# Designing a minibinder against PhnH

The target is PhnH, a phosphonate C-P lyase system protein from Acetobacteraceae.

Target sequence: MTLDKPGFTDPVTEAQACFRSVLSAMSRPGRIVAMSHSIAAPPLDPATASVLLTLVDADVTLWLDEALSPSWDWLAFHAGVVRAPSLGEAAFVCVTTLPPLADVFAGTDAAPENAATVIVQVPALVDGPRLTLYGPGLEAPAVIAPQGLPADFVTQWEGNHRLFPRGVDLLLCAGGAFLALPRSVRIGEG

Starting binder sequence: NDRKEYKKFFREILKEIRKIYANPNGDFVPELLAELPKEPKKDGNPNIEEVIEVFKEFIEEILKYR

Here is the predicted structure of the unmutated complex.
């Protein structure tokens, strides 16, 4: 909404701390990781804003959904973001409602690493429907219960997993915390 | 007016993670080290050695429970 909300105070130090948290979340899917620094830039939650300021600049494209669209000017000022021409061309997708994952760029067979990173700002990372995670980084199945994912999320994620080693990776952000769902995990209900 | 090189570095690390997922039995660590900047820049760029150490811990966790 307003350009006067500050970004990072010490951008290099704070972005490095945030990136360490992203790596921690990716290595242990489903683990909730709290940010050590906070940004107050509504409608972005602090974790959402931190991840965007850490990873996005003018060299990559960003897609925002309608709910987050008031953040365009703030992100342009603090990060120099470039709007993606379409959802399917975005390198980064940041939304409050998960779009059909089939519409998001999942990489190519030759370069699966170029798939989009999808950041979903959800109401909470706990007290929602239970999901069980399986896969790399997990000694035993992990249970998460985020709020705000669509009712068909598990079906959509099964489609994403069938693309493996292509696929998108998700970061679920709420408040000052996030968790990661990398393409390598399988997800079941209950 | 951000320093763009550190964000590019972070994004390249994420791409390397994705390549590891795609081929977990490959020889990724030597290739990754060859692709990363060898020396940190003086003017406030990230501590490359520290980020590399965190990334090595990530690799160990992923390979341990793959």
């Amino acid at each position: 909404m307003t350009l006067d909300k500050p970004g990072f105070t010490d951008p290099v130090t704070e972005a490095q701390a945030c990136f360490r948290s992203v790596l921690s979340a990716m290595s242990r899917p489903g683990r909730i990781v709290a940010m050590s620094h906070s940004i107050a830039a509504p409608p972005l939650d602090p974790a959402t804003a931190s991840v965007l300021l850490t990873l996005v600049d003018a060299d990559v494209t960003l897609w925002l959904d309608e709910a987050l669209s008031p953040s365009w000017d703030w992100l342009a000022f603090h990060a120099g973001v470039v709007r993606a021409p379409s959802l399917g061309e975005a390198a980064f997708v940041c939304v409050t409602t998960l779009p059909p994952l089939a519409d998001v760029f999942a990489g190519t067979d030759a370069a699966p690493e170029n798939a989009a990173t999808v950041i979903v700002q959800v109401p909470a990372l706990v007290d929602g429907p239970r999901l069980t995670l399986y896969g790399p980084g997990l000694e035993a199945p992990a249970v998460i219960a985020p709020q705000g994912l669509p009712a068909d999320f598990v079906t959509q994620w099964e489609g994403n997993h069938r693309l493996f080693p292509r696929g998108v990776d998700l970061l679920l952000c709420a408040g000052g915390a996030f968790l990661a769902l990398p393409r390598s995990v399988r997800i079941g209900e209950g | 007016n951000d320093r763009k090189e550190y964000k590019k570095f972070f994004r390249e690390i994420l791409k390397e993670i994705r390549k590891i997922y795609a081929n977990p039995n490959g020889d990724f660590v030597p290739e990754l080290l060859a692709e990363l900047p060898k020396e940190p820049k003086k003017d406030g760029n990230p501590n490359i050695e520290e980020v590399i150490e965190v990334f090595k811990e990530f690799i160990e966790e992923i390979l341990k429970y793959r």

All structures and binding effects here are computed predictions; none come from measurements.

## 1. R11Y and V51M

Q: With R11Y and V51M, is the binder predicted to become less sticky toward the target?

A: Yes, far less sticky. Binder Arg11 forms a salt bridge with target Asp57 and a hydrogen bond to the Leu55 backbone, while binder Val51 rests against target Gln16 and Phe19. The variant has no reliable modelled placement. Tyrosine cannot keep the salt bridge and methionine may crowd its site, but the two effects cannot be separated.

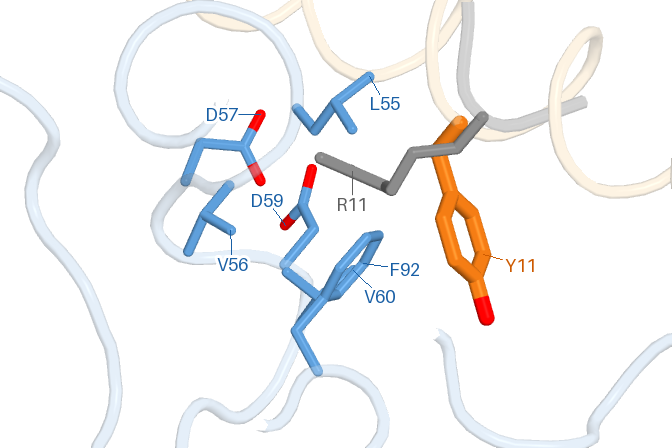
R11Y near target Leu55, Asp57, Val60 and Phe92, with the old side chain gray, the new one orange and target residues blue. Here and below, any dashes link polar atoms that lie close in one sampled model; a bond that most other predictions lack is treated as absent in the text.

## 2. L14D and F58Y

Q: What consequence do L14D and F58Y have for predicted binding?

A: It becomes much weaker. Binder Leu14 lies against target Phe19 and Leu55, and binder Phe58 against target Met26 and Ser27. No dependable complex emerges after the swaps. Burying aspartate's charge among greasy side chains is a likely cost, though the added hydroxyl at 58 could contribute.

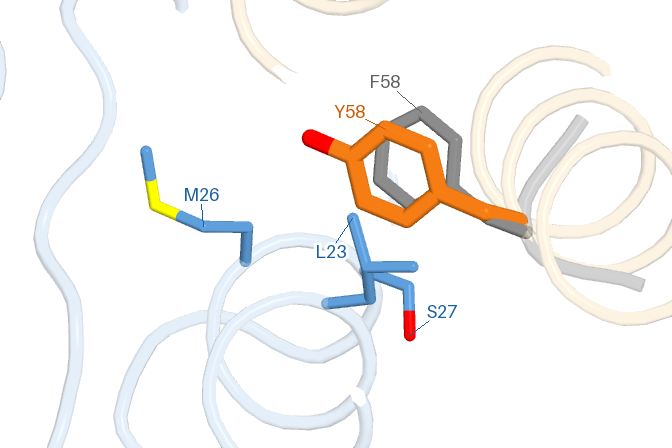
F58Y beside target Leu23, Met26 and Ser27.

## 3. F10Y

Q: Is F10Y a predicted upgrade over the best design so far?

A: No, it's a sideways move. Like phenylalanine, tyrosine at binder position 10 touches target Ala15, Gln16, Phe19 and Thr54. The hydroxyl seems to fit without finding a partner. The starting design stays.

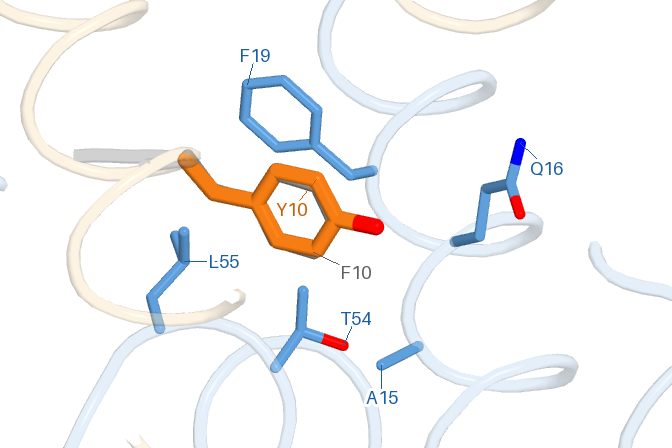
F10Y among target Ala15, Gln16, Phe19 and Thr54.

## 4. K8R and G44E

Q: What's the verdict on K8R and G44E?

A: Neutral, with predicted binding about the same. Binder position 8 makes no lasting target contact with either side chain, and loop position 44 only grazes target Val12. Both probably lie too far out to matter much, and neither swap is kept.

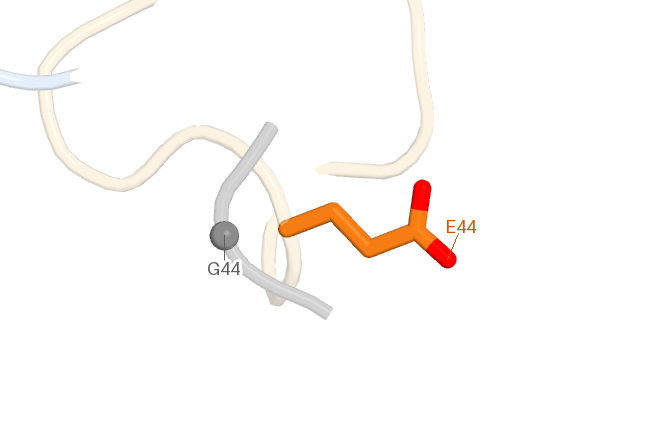
G44E, with no target residue close enough to be drawn.

## 5. K7R

Q: With K7R, is the modelled binder any less sticky?

A: No, about equally sticky. Binder Lys7 donates hydrogen bonds to the target backbone at Leu53 and Val56. Arginine keeps the Leu53 bond, trades Val56 for His78 and also touches Ala79. This looks like an even exchange, and lysine stays.

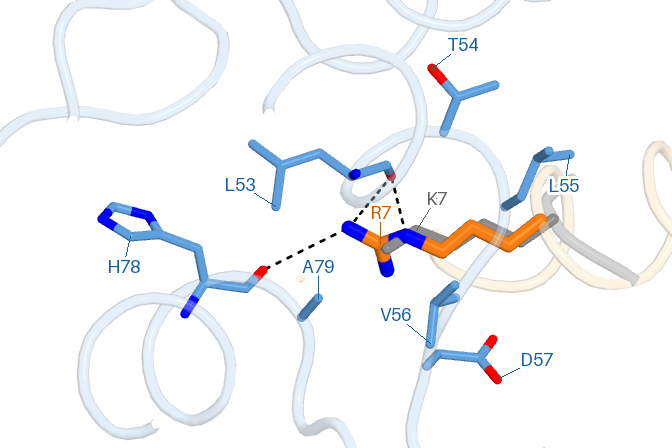
K7R near target Leu53, Val56, His78 and Ala79.

## 6. F10G and K15E

Q: How do F10G and K15E affect predicted binding?

A: It becomes weaker. Binder Phe10 covers the target patch around Phe19, while binder Lys15 touches target Glu113 and hydrogen-bonds to Asn114. The variant's position on the target is uncertain. Glycine removes packing and tends to loosen helices, and glutamate would put a negative charge beside Glu113, so either could be responsible.

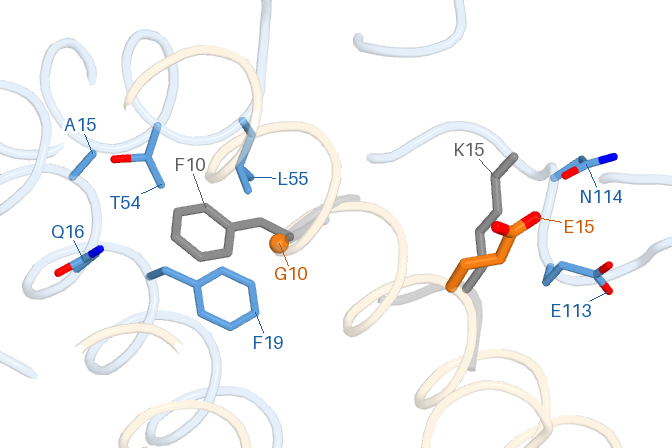
F10G and K15E, with target Ala15, Phe19, Glu113 and Asn114.

## 7. F10I and F58W

Q: Are F10I and F58W an upgrade for predicted binding?

A: No, they're a large downgrade. The original binder rings meet target Phe19 from position 10, and Met26 and Ser27 from position 58. The variant yields no trustworthy arrangement to inspect. Isoleucine may cover less surface, or tryptophan may be too bulky. The starting design remains the best design so far.

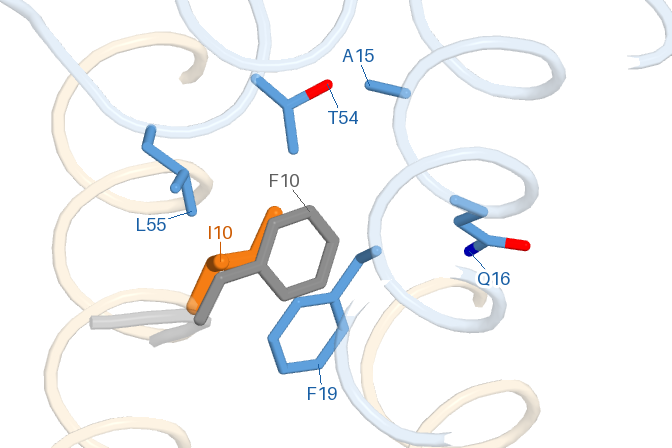
F10I near target Ala15, Gln16, Phe19 and Thr54.

## 8. V54E and E60K

Q: Where do V54E and E60K leave the design?

A: Level, with little change in predicted binding. Binder Val54 sits against target Arg20 and Leu23. Glutamate gives up Leu23 but forms a salt bridge with Arg20, which may offset the loss. Binder position 60 has no persistent target contact before or after. Neither swap is kept.

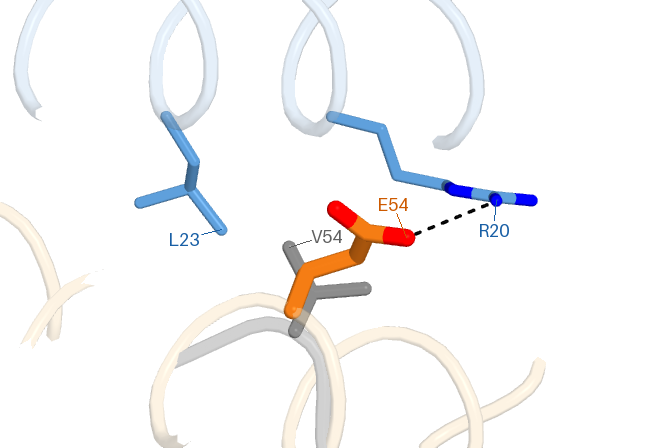
V54E beside target Arg20 and Leu23.

## 9. R18L and Y21W

Q: Do R18L and Y21W make the binder less sticky in the prediction?

A: No, about equally sticky. Binder Arg18 hydrogen-bonds to target Glu113, Ala115 and Thr117 and pairs with Asp169, but sits near the like-charged Arg183. Leucine loses both the bonds and that repulsion. Binder Trp21 keeps tyrosine's bond to the target Met26 backbone and spreads onto Pro29 and Pro136. Gains and losses may cancel, and the pair is dropped.

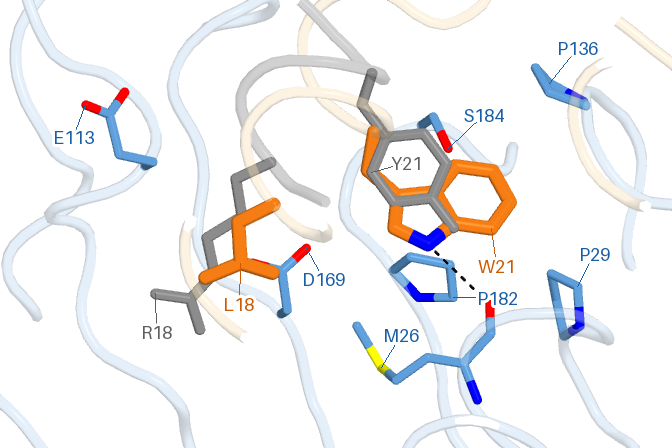
Y21W and R18L, with target Met26, Pro29, Glu113, Pro136 and Asp169.

## 10. F10M and R18K

Q: What consequence do F10M and R18K have for computed binding?

A: It becomes much stronger. Binder Met10 keeps phenylalanine's contacts with target Ala15, Phe19 and Thr54 but leaves Gln16. Binder Lys18 retains the bonds to target Ala115, Thr117 and Asp169, and switches a backbone hydrogen bond from Glu113 to Ala116.

Flexible methionine and the smaller charged tip of lysine may fit more comfortably, though neither can be credited alone. Both are carried forward in the new best design so far.

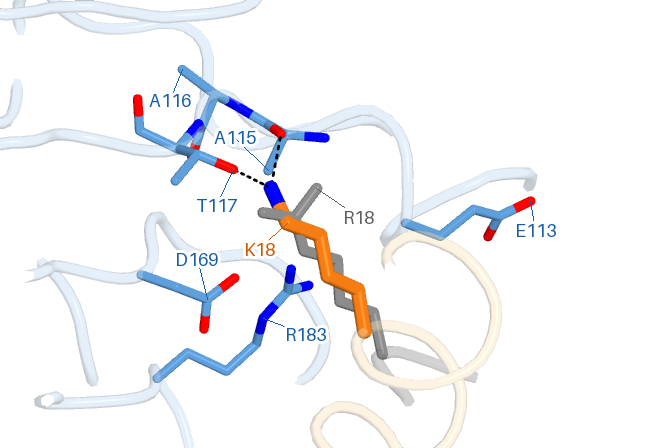
R18K among target Glu113, Ala115, Ala116, Thr117, Asp169 and Arg183.

## 11. K15R

Q: Is K15R an upgrade over the best design so far?

A: Yes, it's a predicted upgrade, and it is kept. Binder position 15 lies against target Glu113 with either side chain, so the contacts don't explain the gain. Arginine's broader positive group may suit this acidic neighbour better.

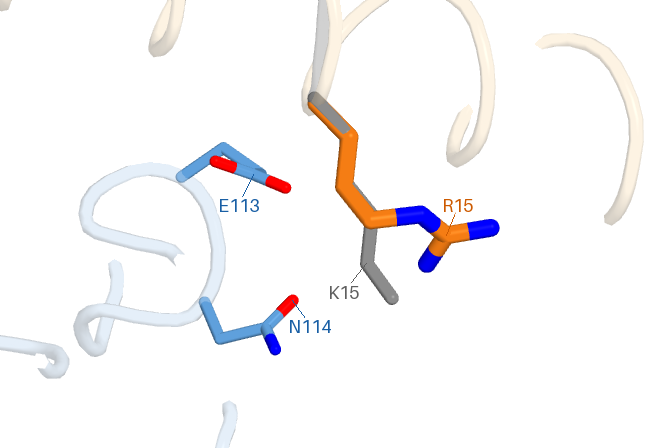
K15R beside target Glu113 and Asn114.

## 12. M10I and Y21F

Q: What's the verdict on M10I and Y21F?

A: Neutral, as predicted binding hardly moves. Binder Ile10 keeps target Phe19 but loses Ala15 and Thr54. Binder Phe21 preserves the ring's packing without the hydrogen bond to target Met26, so that bond appears dispensable. The tolerance of isoleucine here casts suspicion on F58W in variant 7, although the surrounding sequence differs. Neither swap is kept.

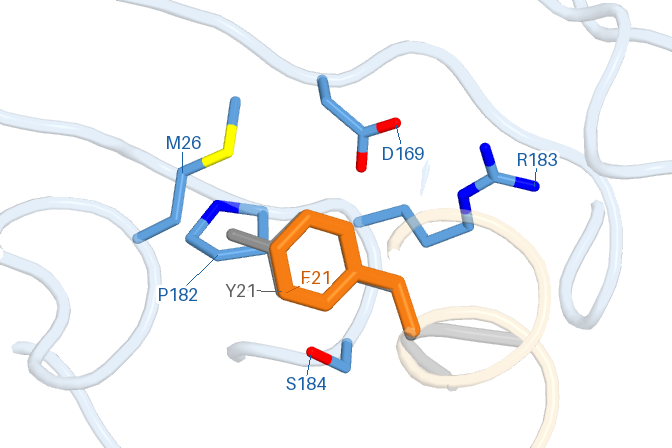
Y21F near target Met26, Asp169, Pro182 and Arg183.

## 13. V51A and I62T

Q: With V51A and I62T, is the binder expected to become less sticky?

A: Yes, less sticky. Binder Ala51 still reaches target Phe19, but with less side chain than valine. Binder Ile62 rests on target Ser27, which threonine only brushes. Both swaps remove nonpolar bulk from the third helix, plausibly loosening its fit, and they are dropped.

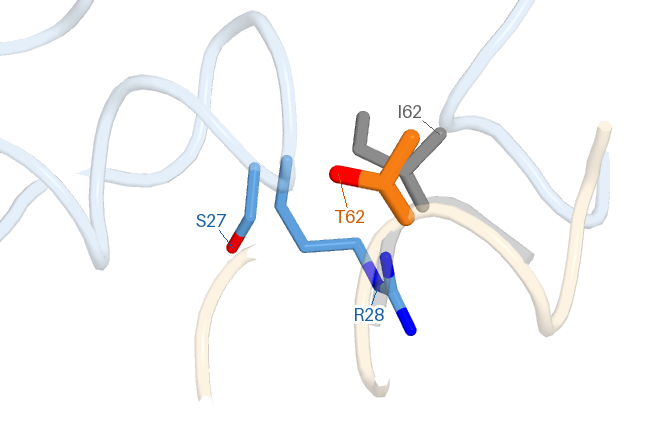
I62T near target Ser27 and Arg28.

## 14. V54D

Q: What does V54D do to predicted binding?

A: It weakens it. Binder Val54 touches target Phe19, Arg20 and Leu23. Aspartate gains a salt bridge with Arg20 and stays against Leu23, but loses Phe19. Glutamate was tolerated in variant 8, so charge alone is an unlikely explanation. Aspartate is shorter and less suited to helices, and may hold its charge too near the greasy surface. Valine stays.

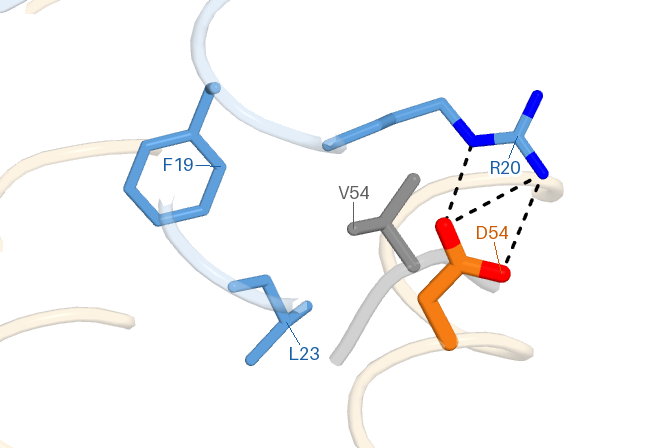
V54D beside target Phe19, Arg20 and Leu23.

## 15. I17L and K19Y

Q: Are I17L and K19Y a predicted upgrade?

A: No, they're a downgrade. Leucine shifts binder position 17 from target Leu23 to Met26. Binder Tyr19 still touches target Glu113 but lacks lysine's complementary charge. Altered packing or lost attraction could account for the decline, and neither swap is kept.

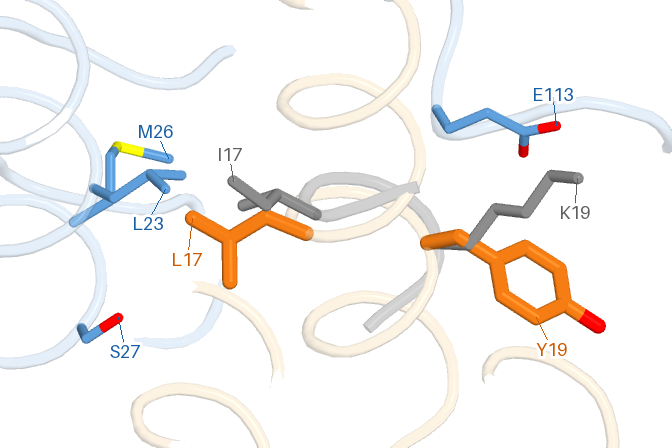
I17L and K19Y, with target Leu23, Met26 and Glu113.

## 16. N23K and I62A

Q: How do N23K and I62A fare?

A: Unfavourably, with much weaker predicted binding. Binder loop position 23 only skims target Phe164 either way, while binder Ala62 loses isoleucine's firm contact with target Ser27. Together with variant 13, this suggests position 62 needs bulk, perhaps also to support the binder's fold, though neither variant changes it alone. The pair is dropped.

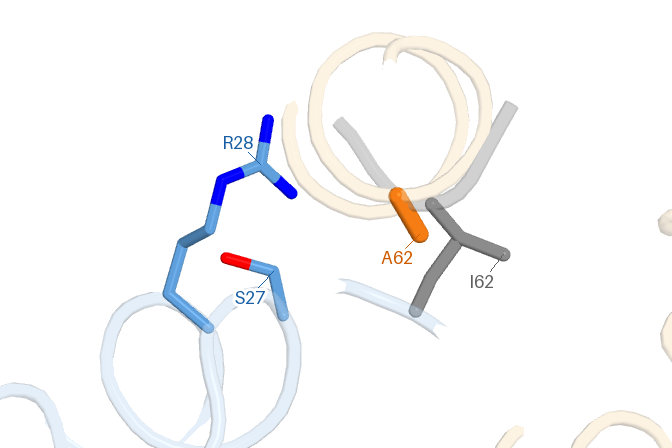
I62A near target Ser27 and Arg28.

## 17. R3A and K18F

Q: Do R3A and K18F leave the modelled binder less sticky?

A: Yes, far less sticky. Shortening binder Arg3 all but removes its contact with target Pro11. Binder Phe18 touches target Met26, Glu113 and Asp169 but cannot make lysine's hydrogen bonds to Ala115, Ala116 and Thr117. Leucine also lacked such bonds in variant 9 without a net loss, so the ring's bulk or R3A may matter too. Neither swap is kept.

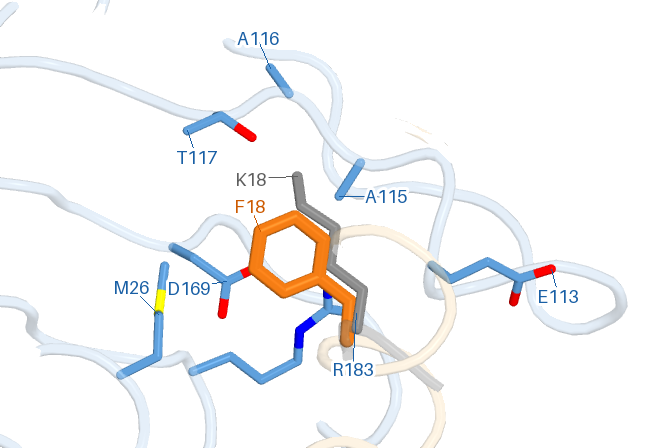
K18F among target Met26, Glu113, Ala115, Thr117 and Asp169.

## 18. Y6L and E61H

Q: What consequence do Y6L and E61H have for predicted binding?

A: It becomes stronger, and both are kept. Binder Leu6 holds on to target Val12 but gives up tyrosine's hydrogen bond to Gln16. Binder His61 replaces glutamate's salt bridge to target Arg28 with a hydrogen bond, and adds bonds to the backbone of Ser27 and Gly137. Bridging these target loops may be the benefit, though the leucine could share the credit.

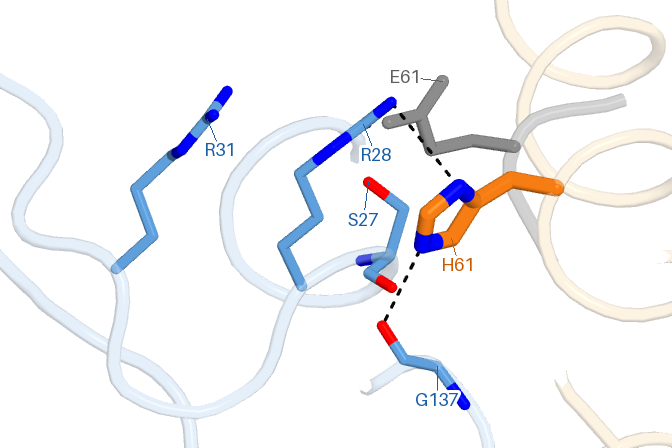
E61H beside target Ser27, Arg28 and Gly137.

## What this target wants from a binder

The best design overall is variant 18, carrying Y6L, F10M, K15R, R18K and E61H. It is predicted to bind far better than the start, with a confidently modelled interface.

Final binder sequence: NDRKELKKFMREILREIKKIYANPNGDFVPELLAELPKEPKKDGNPNIEEVIEVFKEFIEHILKYR

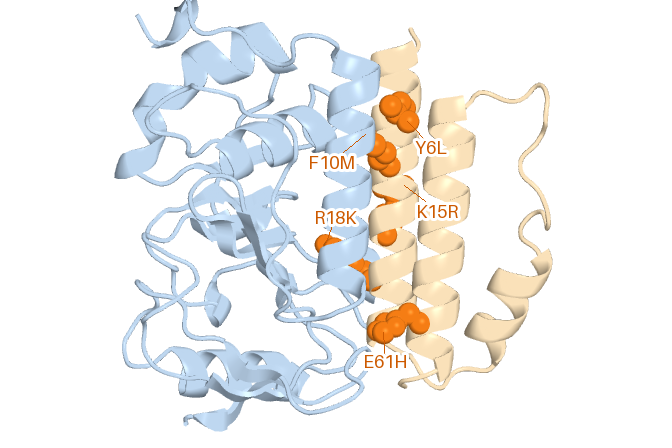
The whole final complex, with the target pale blue, the binder pale orange and side chains that differ from the start as orange spheres.

The predictions favor a nonpolar centre, with binder Met10, Ile13, Ile17, Val51, Val54 and Phe58 covering the target helix from Ala15 to Ser27, and Leu14 against target Phe92. At binder position 21, they favor an aromatic ring near target Met26 and Pro182, with some freedom in which ring.

Around that centre, they favor positive side chains: binder Lys7 and Arg11 by the target backbone near Asp57, Arg15 and Lys19 by target Glu113, and compact Lys18 by target Thr117 and Asp169. On the other helix, binder Glu50 pairs with target Arg20, and His61 supplies hydrogen bonds to the target loops.

They disfavor aspartate at binder position 54. With less certainty, because these swaps came in pairs, they also disfavor glycine at 10, negative charge at 14 or 15, aromatic rings at 11, 18 or 19, a larger ring at 58 and a smaller side chain at 62.